# A minibinder against a flavin reductase like domain-containing protein

A proline on a surface loop is the landmark of this site, with side chains from two binder helices gathered around it. It belongs to our target, a flavin reductase like domain-containing protein, and the binder is a helical design of 92 residues.

Target sequence: MDLINFRNVLSKFATGVTVVSTIDTNNNPIGMTVNSFSSVSLDPPLVLWSIGIKQPSYDIFMNAKGYSVNILSKDQKDVCNLFSSPIEDKFKKVKYKLSENGFPIIKNSLAWFDCVKWKYYPGGDHQILVAEVKSFFANKYDPLIFWNGSLV

Starting binder: SREMEVEAWLIHVEQMEMLEEAKKTGKLDLEKQKELFGELFELLAEIVKDKDATEEFKALKEAYDKIGVHNIEDVEKALDGVQNLFNLMYMS

A model of the two together, with the target as the first chain:
Amino acid sequence: MDLINFRNVLSKFATGVTVVSTIDTNNNPIGMTVNSFSSVSLDPPLVLWSIGIKQPSYDIFMNAKGYSVNILSKDQKDVCNLFSSPIEDKFKKVKYKLSENGFPIIKNSLAWFDCVKWKYYPGGDHQILVAEVKSFFANKYDPLIFWNGSLV
Amino acid sequence: SREMEVEAWLIHVEQMEMLEEAKKTGKLDLEKQKELFGELFELLAEIVKDKDATEEFKALKEAYDKIGVHNIEDVEKALDGVQNLFNLMYMS
């Protein structure tokens, strides 16, 4: 299969941008930029995203009790880039609070979901992380959009 | 290695900061930019093997070699390409 062309065709589907975040076993915040976020169900309220098995945070997410989803606003390109980089201690560089479940909520995000693990499924070179939404919030900001491999 | 990944990112950040300053002054040290791109591409050539991005890196390098580094616009285009490669490797 021509993987470059496959990725190119996939990139024609415009998406929002999220930072999905959780805590490790030492209560250190971690997160990563994600464009694979999707809704799943209203009853129960379920969402998903998929994490590449080779991602550095893979084991942390797989062992966590849940995660938060931070939908980024148009003014948060810097947040998108930070959480799509290899650097450490990313949450020292952004303002955040903790959700009721103890997961990072990035300040000034367009919206967020506070989620607990529902069921995880294999998806080839990814794991699909379905979670139940326990609480959520939305602001009135414009969204950050990812299309054709870059931010619009 | 993780050290190589962080080093490559830090070079990219340094180049973006130099570009931002050059947009204000109209002056950019193009020879220094060529040097930094050389270092960056050597690191990226190794990093992409573990990230399933070898072909995308080859395309980036080929475009860079064809265009060269003659002005601020050439640097900006190359850095946009590098940013897209980081997005590919580190977003999910």
């Amino acid at each position: 299969m021509d993987l470059i062309n496959f990725r190119n065709v996939l990139s024609k589907f415009a998406t929002g941008v999220t930072v999905v975040s959780t805590i490790d076993t030492n209560n250190n915040p971690i997160g990563m930029t994600v464009n694979s976020f999707s809704s799943v169900s209203l009853d129960p309220p379920l969402v998903l995203w998929s994490i590449g098995i080779k991602q550095p945070s893979y084991d942390i997410f797989m062992n966590a009790k849940g995660y938060s989803v931070n939908i980024l606003s148009k003014d948060q390109k810097d947040v998108c880039n930070l959480f799509s980089s290899p650097i450490e201690d990313k949450f020292k560089k952004v303002k955040y609070k903790l959700s009721e479940n103890g997961f990072p909520i990035i300040k000034n995000s367009l919206a967020w979901f506070d989620c607990v693990k529902w069921k995880y499924y294999p998806g080839g070179d990814h794991q699909i992380l379905v979670a139940e939404v326990k609480s959520f919030f939305a602001n009135k900001y414009d969204p950050l959009i990812f299309w054709n491999g870059s931010l619009v | 290695s993780r050290e190589m990944e962080v080093e490559a990112w830090l070079i990219h950040v340094e180049q973006m900061e130099m570009l931002e300053e050059a947009k204000k002054t109209g002056k950019l040290d193009l020879e220094k930019q060529k040097e930094l791109f050389g270092e960056l591409f050597e690191l990226l050539a190794e990093i992409v093997k573990d990230k399933d991005a070898t072909e995308e890196f080859k395309a980036l390098k080929e475009a860079y070699d064809k265009i060269g580094v003659h002005n601020i616009e050439d640097v900006e285009k190359a850095l946009d390409g590098v940013q897209n490669l980081f997005n590919l490797m580190y977003m999910s």

That proline is target P86, and binder helices 1 and 4 meet it. Helix 3 lies against target I4 and R7, while the binder's tail reaches target T33, N35 and S36. No binding has been measured, and every structure and outcome here is computed. Each variant is made from the baseline, the best design so far, and replaces it only if predicted to be better.

## 1. E5L

Modelled with the target, the E5L variant seems a far weaker binder. Binder E5, in helix 1, rests against target P86, but with leucine there the binder cannot be placed reliably. A hydrophobic side chain might seem a natural partner for proline, and the contacts do not explain the loss.

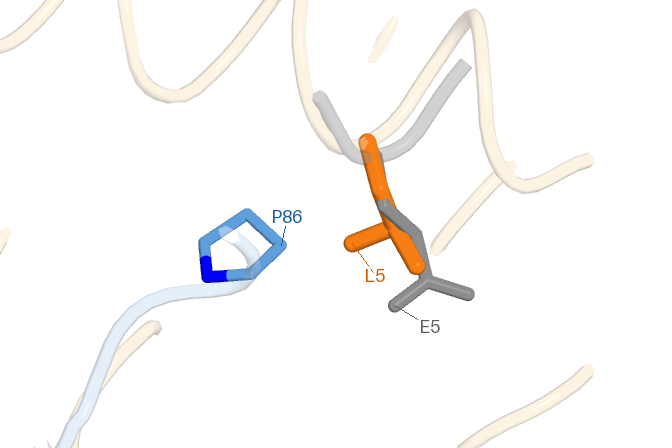
E5L beside target P86, with the old side chain in gray, the new one in orange and the target in blue. The close-ups each come from a single predicted structure, whose polar contacts are dashed; the description keeps to bonds found in a majority of the models.

## 2. V6A and S92V

V6A with S92V sends predicted affinity sharply down. Binder V6, in helix 1, touches target P86, and the terminal S92 hydrogen bonds to target T33, N35, S36 and G52. The variant has no dependable docking geometry. Either the smaller alanine or the loss of the serine hydroxyl could be responsible.

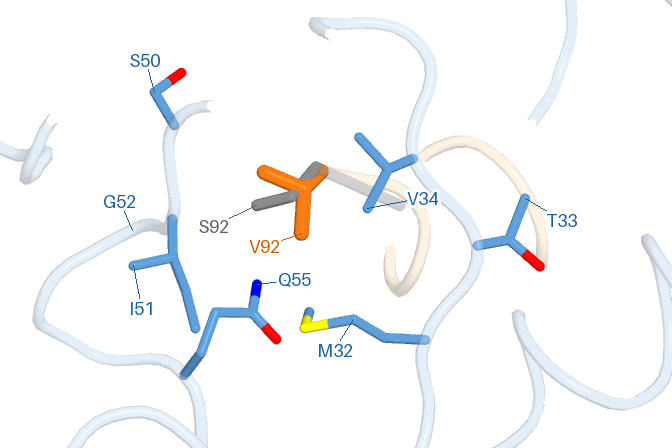
S92V among target M32, T33, V34 and G52.

## 3. Y90S

For Y90S, computed affinity holds steady. The tyrosine, in binder helix 4, lies across target S84, S85 and P86; serine keeps the S84 contact and bonds to the target T33 backbone. New hydrogen bonds to target N81 and S150 may offset those lost by binder S92. The baseline keeps its tyrosine.

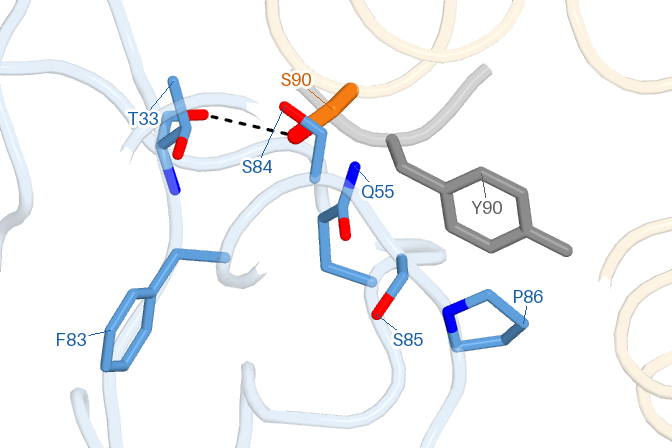
Y90S with target T33, S84, S85 and P86.

## 4. R2I

Carrying R2I, the modelled complex appears as stable as the baseline. Binder R2, in helix 1, leans on target P86 and bonds to its backbone, whereas isoleucine only grazes it. That bond may be dispensable, or a new one from binder N84 to target S150 may compensate.

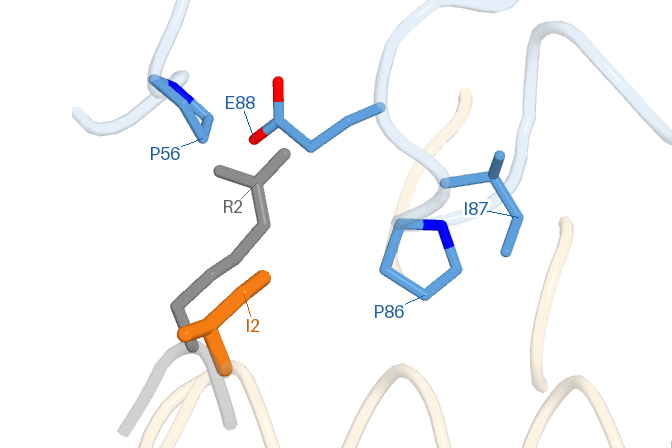
R2I near target P56, P86, I87 and E88.

## 5. E56D and F86H

The E56D and F86H variant is modelled as a weaker binder. In helix 3, the shorter aspartate keeps the salt bridge to target R7 but no longer lies along it. In helix 4, histidine skims target S84 as phenylalanine does, and binder Y90 loses contact with target S85. Poorer packing is plausible, but neither substitution can be singled out.

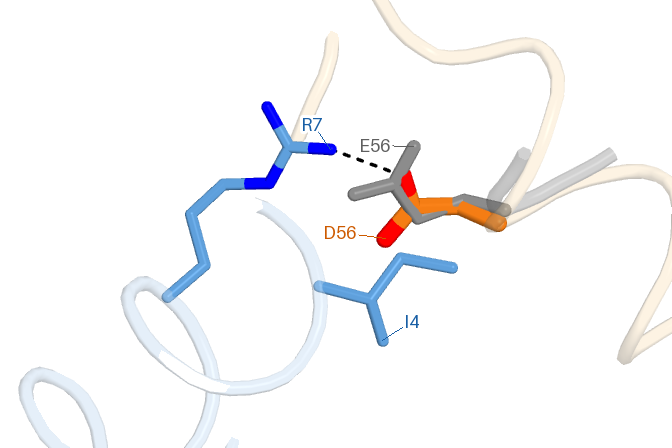
E56D beside target I4 and R7.

## 6. N84Q

N84Q moves predicted affinity up. Binder N84, in helix 4, only just reaches target G149 and S150. Glutamine, longer by a methylene, settles against G149 and hydrogen bonds to S150, so the extra reach probably lets the amide engage this target loop more comfortably. N84Q joins the baseline.

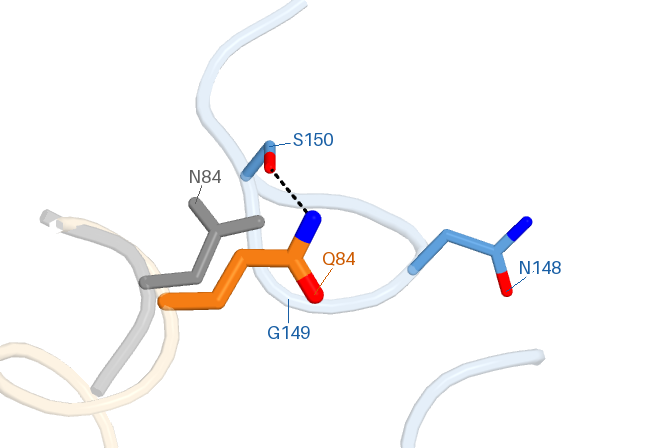
N84Q beside target N148, G149 and S150.

## 7. V48T

For V48T, expected affinity is essentially unchanged. Neither side chain at this helix 2 position makes lasting contact with the target, so exchanging a methyl for a hydroxyl presumably goes unnoticed at the interface.

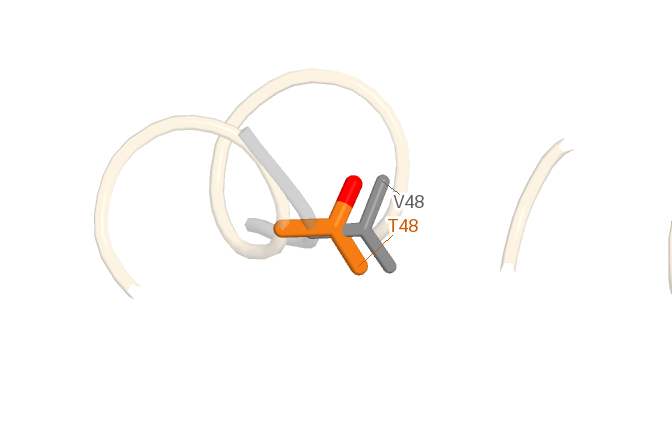
V48T, with no target residue close enough to draw.

## 8. R2D and V6Y

With R2D and V6Y, the predicted complex looks less stable than the baseline. Aspartate gives up the arginine's bond to the target P86 backbone and brings a negative charge close to target E88. Tyrosine contacts target I87, where valine contacts P86. Repulsion is a reasonable suspect, though the added bulk may also matter.

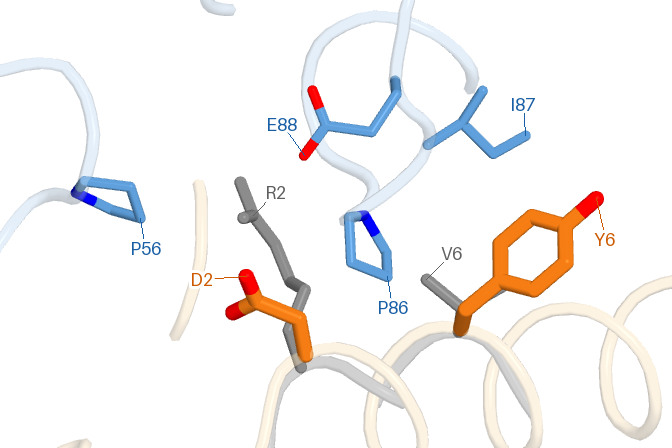
R2D and V6Y near target P56, P86, I87 and E88.

## 9. L10E and L88S

In the model, the L10E and L88S variant seems no different as a binder. Position 10, in helix 1, loses a glancing contact with target I87, and serine in helix 4 scarcely reaches target R7, which the leucine rests against. Binder N87 also lets go of target F146 and G149. These contacts apparently contribute little.

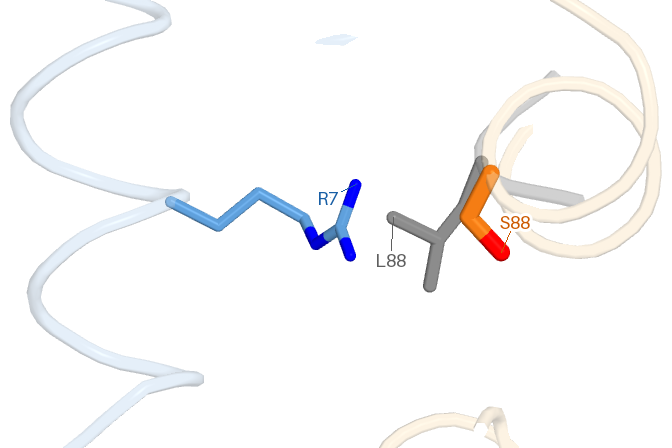
L88S beside target R7.

## 10. W9N and S92M

W9N with S92M brings a steep drop in predicted affinity. Binder W9, in helix 1, spreads over target N81, S85, P86 and I87, while S92 ties down the tail with hydrogen bonds. No trustworthy arrangement emerges for the variant. Losing the broad ring, the polar terminal side chain or both could explain it.

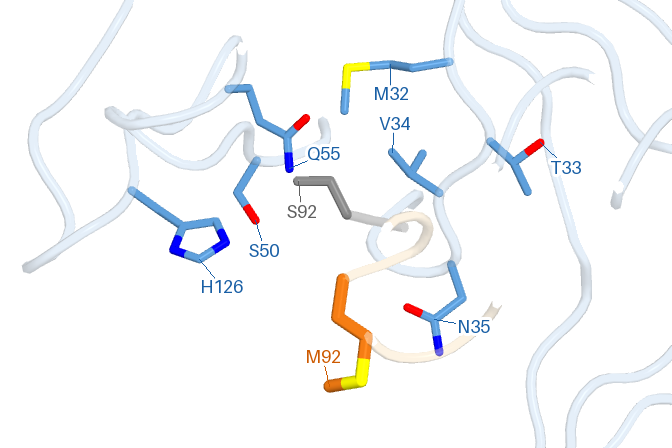
S92M among target T33, V34, N35 and H126.

## 11. R2K

For R2K, computed affinity stays level. Lysine preserves the hydrogen bond to the target P86 backbone and also lies against that proline. One long, positively charged donor seems to stand in for another, and the baseline retains arginine.

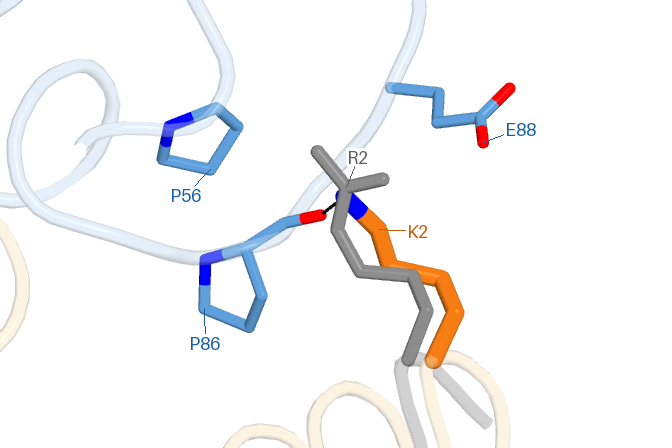
R2K near target P56, P86 and E88.

## 12. E55L and Y90L

Carrying E55L and Y90L, the modelled complex appears far less stable than the baseline. Binder E55, in helix 3, contacts target I4, and Y90 covers target S84 to P86; the variant's placement is too uncertain to read. Since serine is tolerated at position 90 in the starting design, losing the ring is an incomplete explanation. Leucine may suit either position poorly.

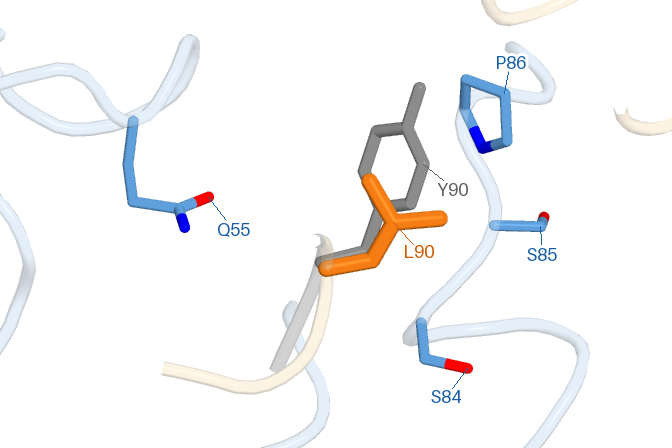
Y90L with target Q55, S84, S85 and P86.

## 13. E55V and L88E

The E55V and L88E variant is modelled to bind about as well as the baseline. Valine maintains the contact with target I4, and the new glutamate stays against target R7 while adding a salt bridge. Binder D52 gains packing with target K54, but binder N87 loses target F146 and G149, so gains and losses may cancel.

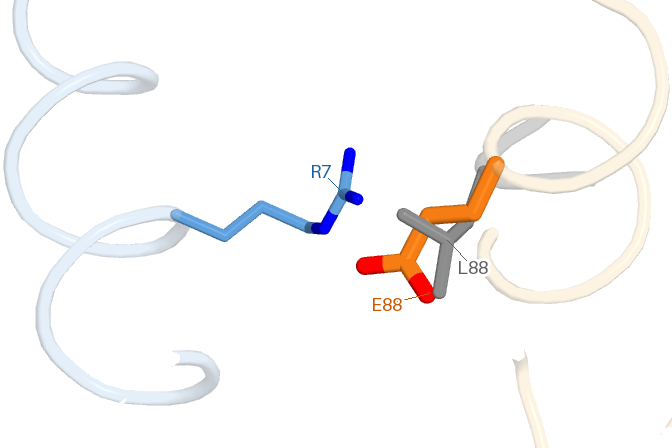
L88E beside target R7.

## 14. W9S

W9S lowers predicted affinity. Of the target patch that the tryptophan covers, N81, S85, P86 and I87, serine retains only P86. Contacts along binder helix 4 also shift, with gains at target N81 and S84 and a lost bond to G149. With the substitution isolated, the likeliest reading is that the large ring buries useful surface.

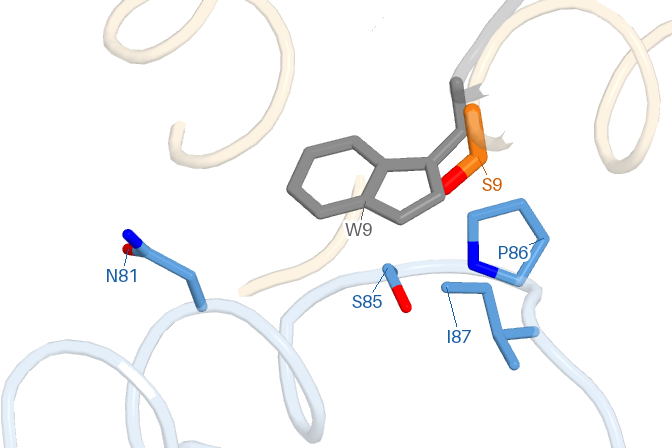
W9S with target N81, S85, P86 and I87.

## 15. L10M and E55R

For L10M with E55R, expected affinity declines. Methionine brushes target I87 just as leucine does, and arginine keeps the glutamate's contact with target I4, so the contacts offer no explanation. A positive charge on the helix facing target R7 could be unfavorable, but that is conjecture.

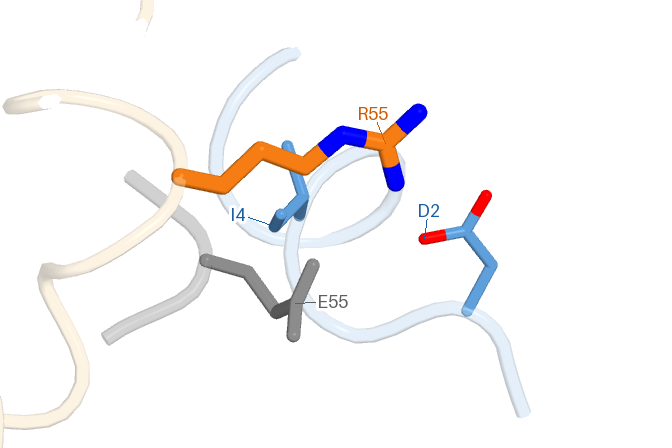
E55R near target D2 and I4.

## 16. D52G and E56D

With D52G and E56D, the predicted complex looks about as stable as the baseline. Glycine, in a binder loop, loses the salt bridge to target K54 and a backbone hydrogen bond to target R7, and binder E55 leaves target I4. Binder D56 still pairs with R7. This tolerance hints that F86H contributes to the decline in variant 5, although the backgrounds differ.

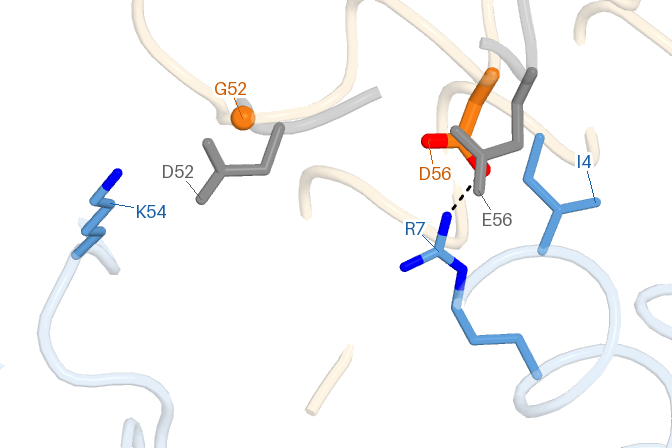
E56D and D52G with target I4, R7 and K54.

## 17. K51W and S92N

Modelled with the target, the K51W and S92N variant seems a stronger binder. In helix 2, lysine has no persistent partner, while tryptophan lightly touches target K54, Q55 and P56. At the terminus, asparagine still bonds to target T33, S36 and G52 and adds N35 and H126. Its amide both donates and accepts hydrogen bonds, which probably suits this polar site, but the two effects cannot be separated. Both substitutions enter the baseline.

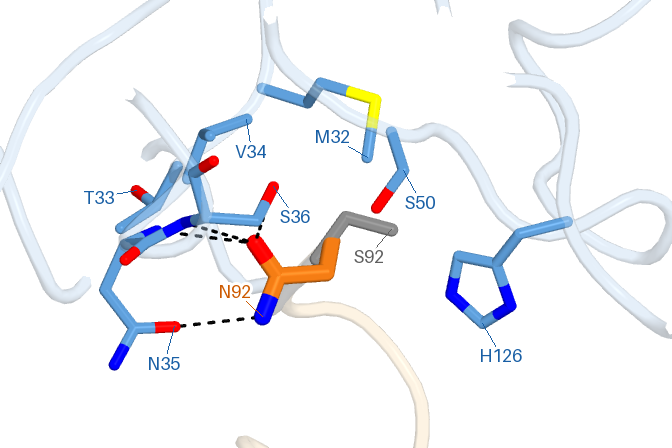
S92N among target T33, N35, S36 and H126.

## 18. N87F

N87F raises predicted affinity. The asparagine, in binder helix 4, makes only marginal contact with target S84, F146 and G149. Phenylalanine nestles against target C80, S84, F146 and L151, and likely fills a largely hydrophobic hollow better than a small amide can. Binder M91 also gains contact with target V34, and E56 with target R7, while binder R2 loses its packing against target P86. N87F is kept.

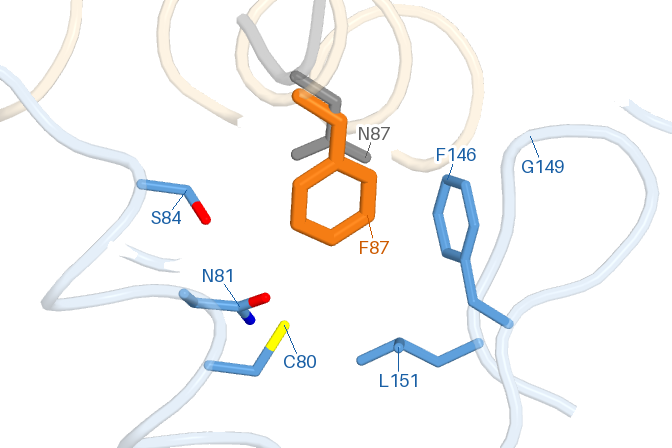
N87F among target C80, S84, F146 and L151.

## The final design and what the target wants

The best design carries K51W, N84Q, N87F and S92N. It is predicted to bind far better than the starting design, and its interface is modelled with confidence.

Final binder: SREMEVEAWLIHVEQMEMLEEAKKTGKLDLEKQKELFGELFELLAEIVKDWDATEEFKALKEAYDKIGVHNIEDVEKALDGVQQLFFLMYMN

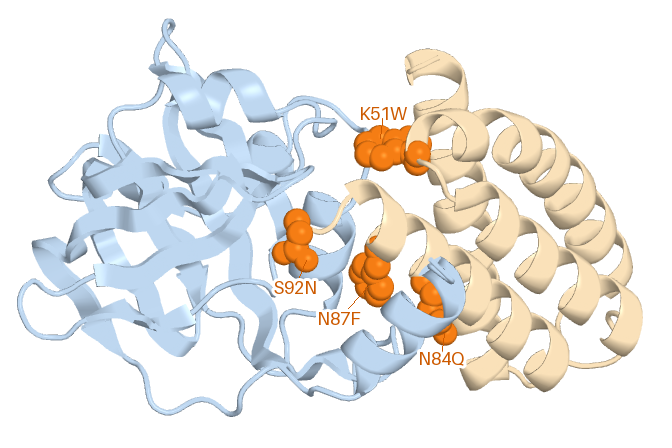
The whole final complex, with the target in pale blue, the binder in pale orange and the side chains changed from the start as orange spheres.

The predictions favor aromatic bulk at binder position 9, over the target's P86 loop, and at position 87, against target C80, F146 and L151. They favor glutamine at position 84, long enough to bond to target S150. At the tail, binder M91 lies against target T33 to N35 and F146, followed by a small polar residue rich in hydrogen bonds. The preferred one is N92, though it is tested only alongside W51.

Around these positions, the favored designs keep binder E5 and V6 against target P86 and an acid at position 56 facing target R7. Binder positions 2, 10, 48, 52 and 88 accept some changes without predicted gain, and position 90 accepts tyrosine or serine.

The clearest substitutions to avoid are E5L and W9S, each unfavorable alone. With less certainty, because they come paired with other changes, the predictions also discourage a hydrophobic residue at binder position 92, an acid at 2, alanine or tyrosine at 6, histidine at 86, arginine at 55, and leucine at 55 or 90.